# Shaping a minibinder for a DUF2288 protein

The target is a DUF2288 domain-containing protein from Cyanobacteriota: MSDLRAELTQSVDEAEWEWLIPHVQRDAVILVTPGLSLVDVGEALASDNSQSVQQWIDEQLITKPSIDQVGKWNGDRQKRFHTLILQPFVLVQEIAA

The starting design is a 90-residue minibinder: SEEKILFMVWIIKGLAEQLHSKVMERGESDEKVEEAIETLKKKREEVLKIMKEEKLSSKGLKYAKKKAEDIEELIKELEEELERRRKERQ

Modelled complex:
Amino acid sequence: MSDLRAELTQSVDEAEWEWLIPHVQRDAVILVTPGLSLVDVGEALASDNSQSVQQWIDEQLITKPSIDQVGKWNGDRQKRFHTLILQPFVLVQEIAA
Amino acid sequence: SEEKILFMVWIIKGLAEQLHSKVMERGESDEKVEEAIETLKKKREEVLKIMKEEKLSSKGLKYAKKKAEDIEELIKELEEELERRRKERQ
Repeated sequence: MSDLRAELTQSVDEAEWEWLIPHVQRDAVILVTPGLSLVDVGEALASDNSQSVQQWIDEQLITKPSIDQVGKWNGDRQKRFHTLILQPFVLVQEIAA
Repeated sequence: SEEKILFMVWIIKGLAEQLHSKVMERGESDEKVEEAIETLKKKREEVLKIMKEEKLSSKGLKYAKKKAEDIEELIKELEEELERRRKERQ
């Protein structure tokens, strides 16, 4: 495990939707599909692996939160997410209920 | 799709900001600042290539152009920082 990956793994946290609202409003959030490792995405961004990032965008495995998705989360304010702050980005992944 | 293309442009600009902040806030060596400048120039070129090669609406092109300009400003800030350091050593 690289030093970068170990640092990213230690930085993963958990938050409720309410904490994420201001980050969505400032257009900072990258939504990561549950089937993809949050740390893998963080590592690719931090190491400038644009090939992996492009592939995940093309496959819609990472996205910006849509208006419809935000609407659903607004109805479930205690919805929980894994988070990884990698300024200027905030990576988020839904936690299965 | 245009949405996916512009998402990638946004990420490229965000990575440029990340590198600029890292270098400026951590007081990295002149060599690291010079490396960052070259990296940011390549990222600006990536955005310009997207603008040239991809199908973008006039609104999409305006958005991408703004991001390329934002990266150019980051480059200028790093170049000014190197000049400031050189003057301090005289």

The target site combines hydrophobic residues, including Ile30, Leu45, Val53, Ile57 and Phe89, with charged ones such as Asp27, Asp48 and Lys64. The binder meets it mainly through its first helix. All structures and binding outcomes here are computed, not measured. Each mutant is made from the incumbent, the best design so far, and mutations always refer to the binder.

## 1. M8F/L15G/Q18F

Q: Does M8F/L15G/Q18F affect how the binder binds the target?

A: It seems to: predicted binding improves. On the first helix, Phe8 keeps methionine's contacts with target Ser50, Val53, Gln54 and Ile57. Phe18 trades a hydrogen bond for packing against target Ala46, Leu86 and Gln87, while Gly15 largely releases target Leu45 and Phe89. The rings may bury more surface, though no mutation earns credit alone. All three carry forward.

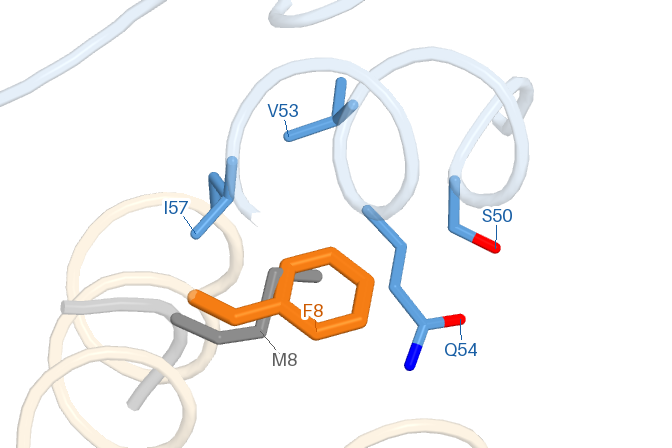
M8F, with the old side chain gray and the new orange, beside target Ser50, Val53, Gln54 and Ile57 in blue. Each close-up shows one of several predicted models, with close polar atoms joined by dashes; the discussion ignores those that don't recur across predictions.

## 2. F8L/I11P

Q: Is the binder worse than the incumbent after F8L/I11P?

A: Yes, it is predicted to bind far worse, and it cannot be placed reliably. Binder Ile11 had rested against target Ile30 and Val53. Proline lacks a backbone amide hydrogen and probably distorts the binding helix.

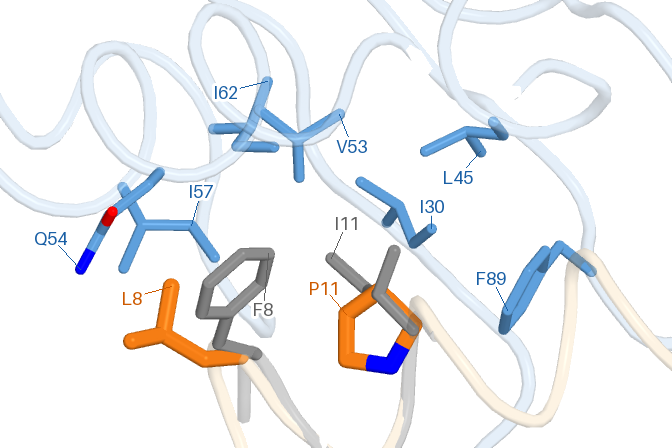
F8L/I11P, laid onto the incumbent's pose, near target Ile30, Val53 and Ile57.

## 3. F7L/W10S/R26H

Q: Would F7L/W10S/R26H be preferred over the incumbent?

A: No, the incumbent is predicted to bind far better. Leu7 keeps phenylalanine's partners, but Ser10 gives up tryptophan's packing against target Ala28, Ile30, Lys64 and Phe89. His26 loses the salt bridge to target Glu7. The smaller side chains may together leave the first helix fitting loosely.

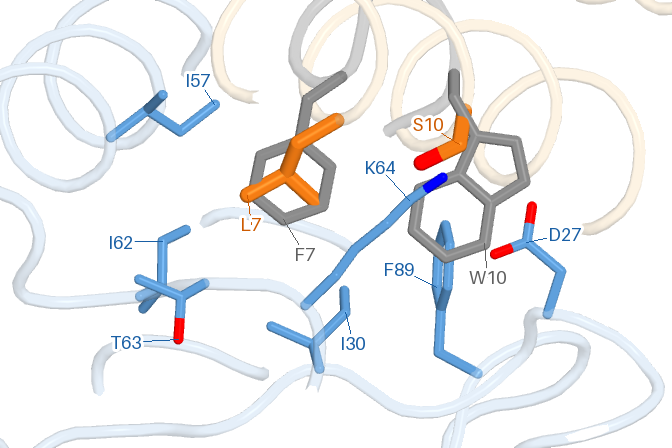
F7L/W10S beside target Ile30, Ile57, Lys64 and Phe89.

## 4. F18L/R26E

Q: Does F18L/R26E compromise binding relative to the incumbent?

A: Yes, modelled binding weakens. Leu18 holds target Ala46 and Leu86 but no longer reaches Gln87. Reversing the charge at binder position 26 removes the salt bridge to target Glu7 and may add repulsion.

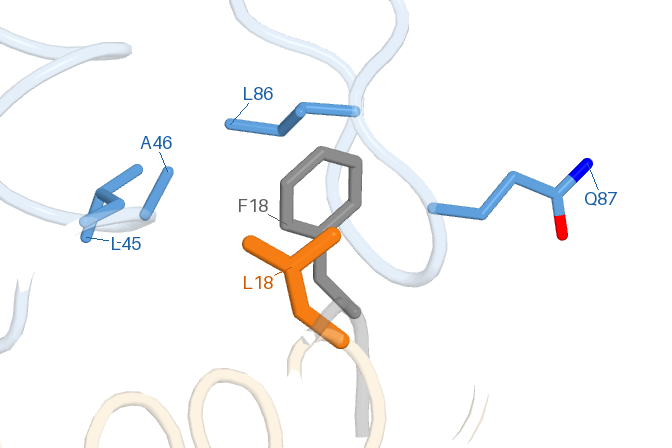
F18L beside target Ala46, Leu86 and Gln87.

## 5. F7E/G15I/E46Y

Q: Does F7E/G15I/E46Y change binding?

A: It seems to: predicted binding weakens greatly. Binder Phe7 had lain against target Ile57, Ile62, Thr63 and Lys64, which glutamate only grazes. A carboxylate probably suits this largely nonpolar patch poorly. Ile15 reaches target Leu45, and Tyr46 on the second helix hydrogen-bonds to target Gln54, without rescuing the mutant.

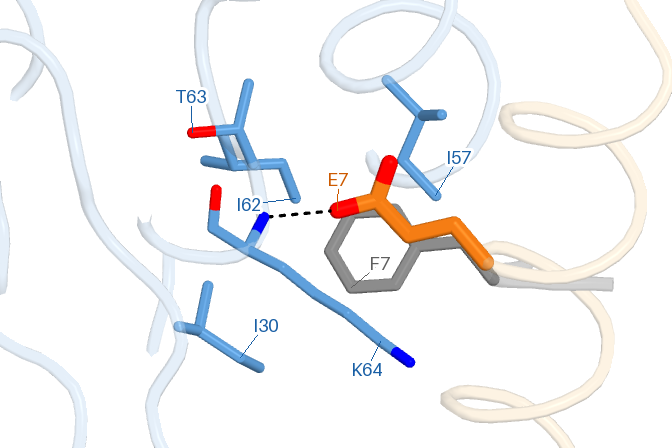
F7E beside target Ile57, Ile62, Thr63 and Lys64.

## 6. W10Y/G14M/K32L

Q: Is this a worse binder after W10Y/G14M/K32L?

A: Yes, it is computed to bind worse. Tyr10 exchanges target Ala28 and Phe89 for packing and a backbone hydrogen bond at Asp27. Met14 adds contact with target Pro88 and Phe89, while Leu32 stays clear. With both gains and losses, the contacts leave the decline unexplained.

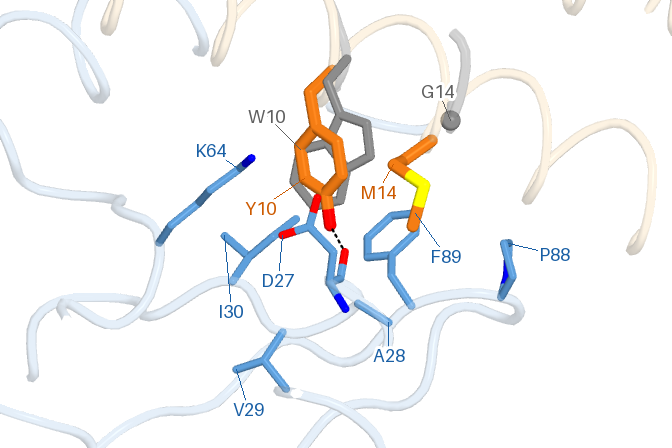
W10Y/G14M beside target Asp27, Ile30, Pro88 and Phe89.

## 7. I11R/F18R

Q: Would I11R/F18R be preferred for engaging the target?

A: No, the prediction strongly favors the incumbent, and no dependable complex emerges. Two hydrophobic contact residues become charged. Burying Arg11 against target Ile30 and Val53 is a likely obstacle.

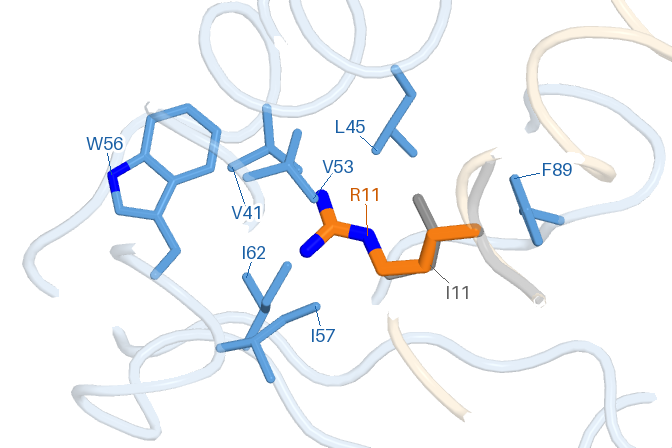
I11R, laid onto the incumbent's pose, near target Leu45, Val53 and Phe89.

## 8. I11R/E28P

Q: Does I11R/E28P compromise binding?

A: Yes, predicted binding suffers severely, and the binder's placement is again uncertain. Binder Glu28 sits in a loop without lasting target contact, so suspicion falls on the recurring Arg11, although proline could also disturb the fold.

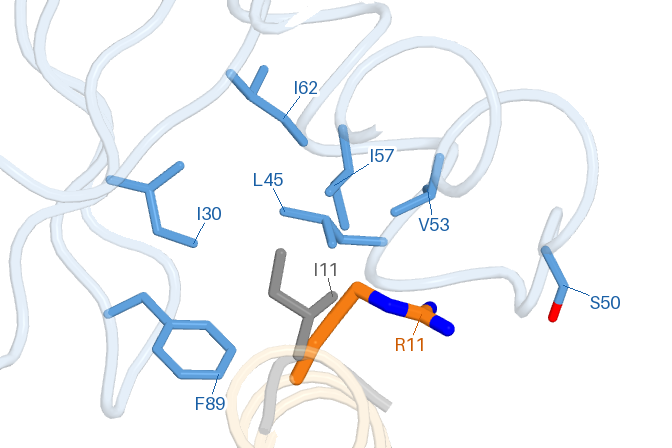
I11R near target Ile30, Leu45, Val53 and Phe89.

## 9. F18I/K32E

Q: Does F18I/K32E make a difference to binding?

A: It seems to: computed binding weakens. Ile18 loses target Gln87 but gains Leu45 and Phe89, and position 32 had little contact to lose. Binder Thr39, Lys42 and Glu46 lose packing against target Ser47, Asp48 and Ser50, hinting at a shifted second helix.

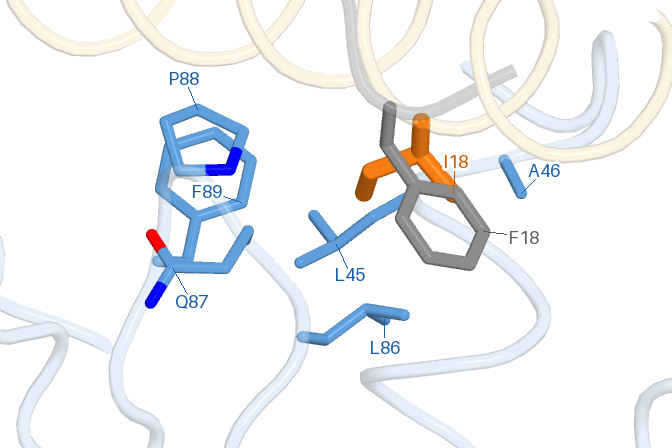
F18I beside target Leu45, Ala46, Leu86 and Phe89.

## 10. K4L/F8S/G15R

Q: Is the binder worse than the incumbent after K4L/F8S/G15R?

A: Yes, it is expected to bind worse. Leu4 loses lysine's hydrogen bond to the backbone of target Asp58, and Ser8 replaces broad aromatic packing with a hydrogen bond to target Gln54. Arg15 hydrogen-bonds to target Ser50 and the backbone of Ala44, Leu45 and Ser47, apparently without repaying those losses.

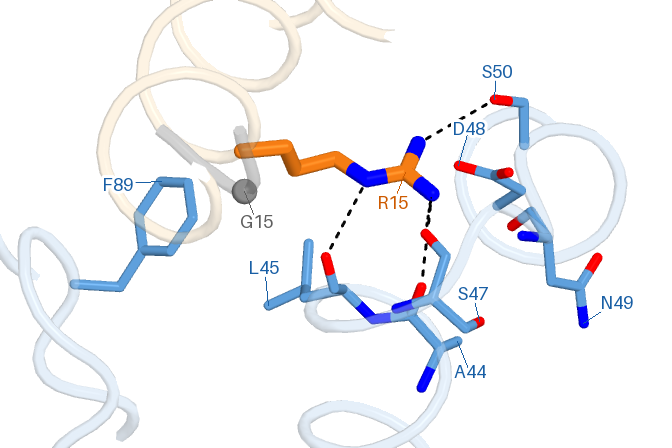
G15R beside target Ala44, Leu45, Ser47 and Ser50.

## 11. F7W/G15F/E46Y

Q: Would F7W/G15F/E46Y be preferred over the incumbent?

A: No, the incumbent has better predicted binding. Trp7 adds target Ile30, Phe15 covers target Leu45 and Phe89, and Tyr46 hydrogen-bonds to target Gln54. However, binder Trp10 loses target Ala28 and Ile30, and binder Lys4 loses its hydrogen bond. The added bulk may displace existing contacts.

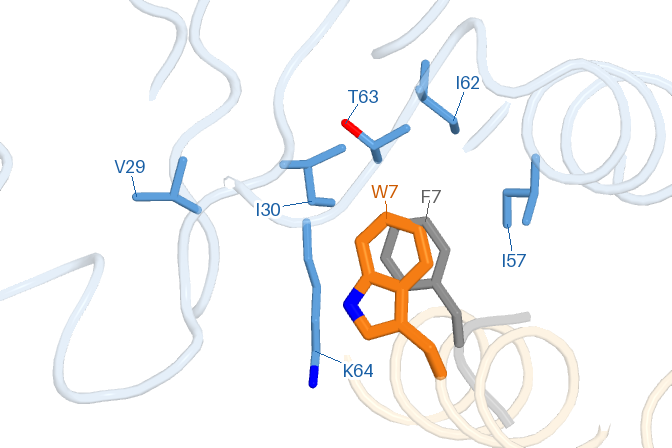
F7W beside target Ile30, Ile57, Ile62 and Lys64.

## 12. K4T/F7M/K43E

Q: Does K4T/F7M/K43E compromise binding?

A: Yes, modelled binding falls sharply. Thr4 retains only target Ile57, while Met7 keeps phenylalanine's partners. Binder Lys43 had hydrogen-bonded to the backbone of target Leu45 and Ser47. Glutamate instead brings negative charge beside target Asp48, a plausible source of repulsion.

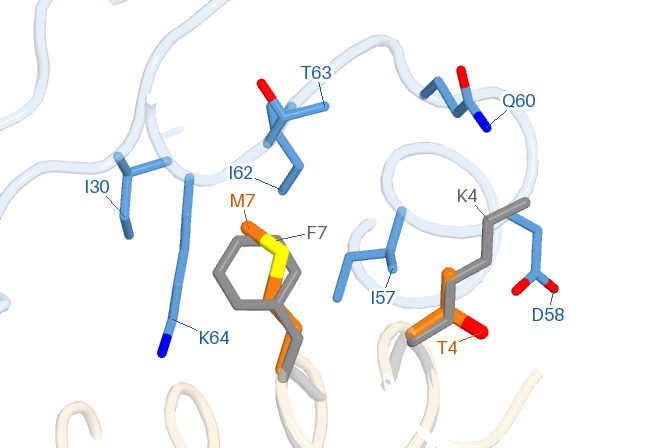
K4T/F7M beside target Ile57, Asp58, Gln60 and Ile62.

## 13. W10E/F18R/K32M

Q: Does W10E/F18R/K32M affect binding?

A: It doesn't appear to: predicted binding is about the same, and the incumbent stays. Glu10 forms a salt bridge with target Lys64, despite lying near Asp27. Arg18 touches target Leu86 and hydrogen-bonds to the backbone of Leu45 and Gln87. Met32 has no stable partner. Polar interactions can apparently stand in for the two rings.

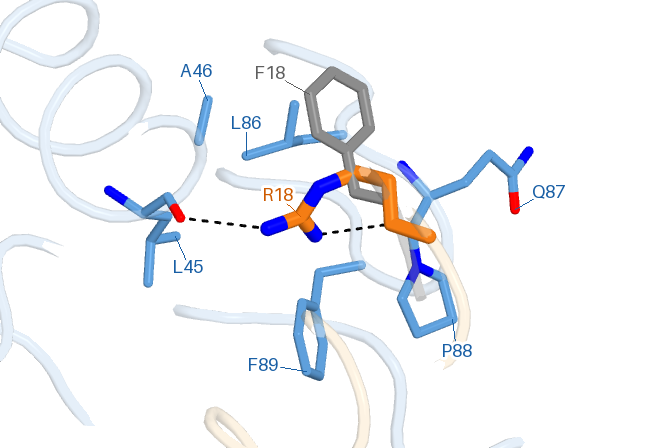
F18R beside target Leu45, Leu86 and Gln87.

## 14. F8H/W10I

Q: Is this a worse binder after F8H/W10I?

A: Yes, it is predicted to bind worse. The more polar His8 loses target Ser50 and Val53, and Ile10 meets only target Asp27. Packing shrinks without new polar bonds at either position, which may explain the decline.

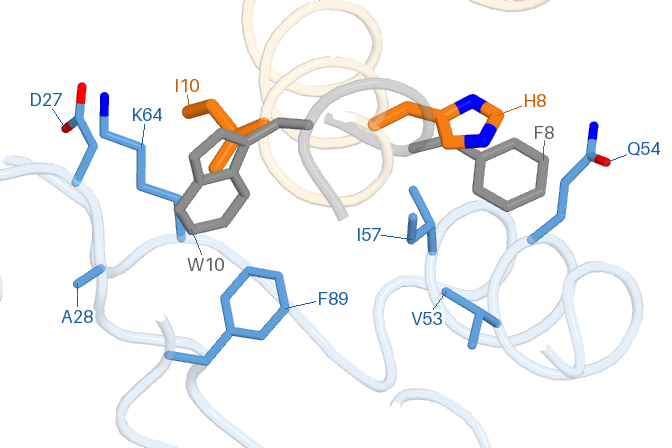
F8H/W10I beside target Asp27, Val53, Gln54 and Ile57.

## 15. L19A/T39D

Q: Would L19A/T39D be preferred for engaging the target?

A: No, the incumbent is computed to bind far better. Binder Leu19 had only brushed target Ala46, whereas Thr39 had rested on target Ser47. Asp39 now sits near target Asp48, whose salt bridge to binder Lys42 gives way to one with binder Lys43. Repulsion is plausible, though Ala19 might also loosen the binder's own packing.

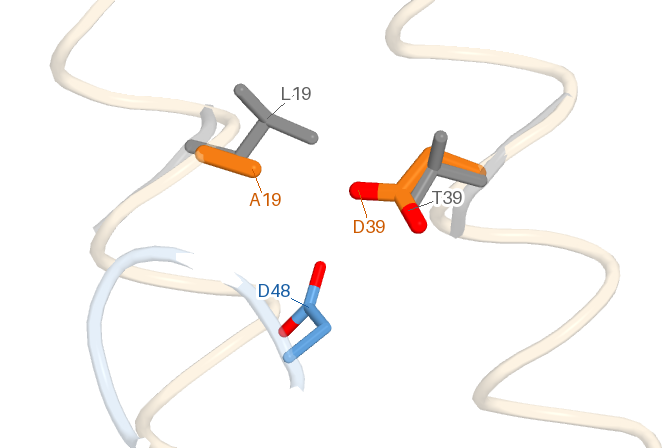
L19A/T39D and target Asp48, with the incumbent laid onto the new pose.

## 16. K22Y/E46K

Q: Does K22Y/E46K compromise binding relative to the incumbent?

A: No, it is a predicted improvement. Tyr22 on the first helix keeps lysine's contact with target Leu4 and adds packing and a hydrogen bond to target Glu7. Lys46 touches target Ser50 as glutamate did, and its charge may better suit this acidic target. Either could be responsible, and both carry forward.

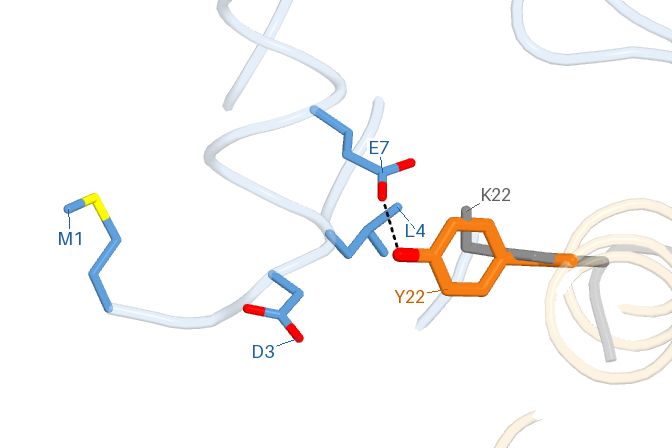
K22Y beside target Leu4 and Glu7.

## What this target wants

The best design overall carries M8F/L15G/Q18F/K22Y/E46K and has a confidently modelled interface: SEEKILFFVWIIKGGAEFLHSYVMERGESDEKVEEAIETLKKKREKVLKIMKEEKLSSKGLKYAKKKAEDIEELIKELEEELERRRKERQ

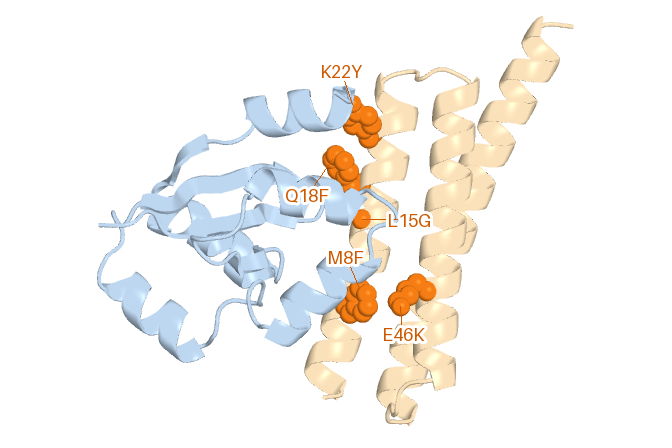
The final complex, with the target pale blue, the binder pale orange and side chains changed from the start as orange spheres.

The predictions favor a hydrophobic face on the binder's first helix, with Phe7, Phe8 and Ile11 covering the region around target Ile30, Val53 and Ile57. Aromatics suit binder positions 10 and 18, although glutamate and arginine there do about as well in one combination. Binder Lys4 supplies a hydrogen bond to target Asp58, while binder Tyr22 and Arg26 engage target Glu7. On the second helix, the predictions favor neutral Thr39 and lysines at 42, 43 and 46, facing the stretch around target Asp48.

They disfavor proline or arginine at binder position 11, acids at 7, 39 or 43, smaller polar residues at 8, and simultaneous enlargement of 7, 15 and 46. Because every mutant combines mutations, each single-position preference remains an inference.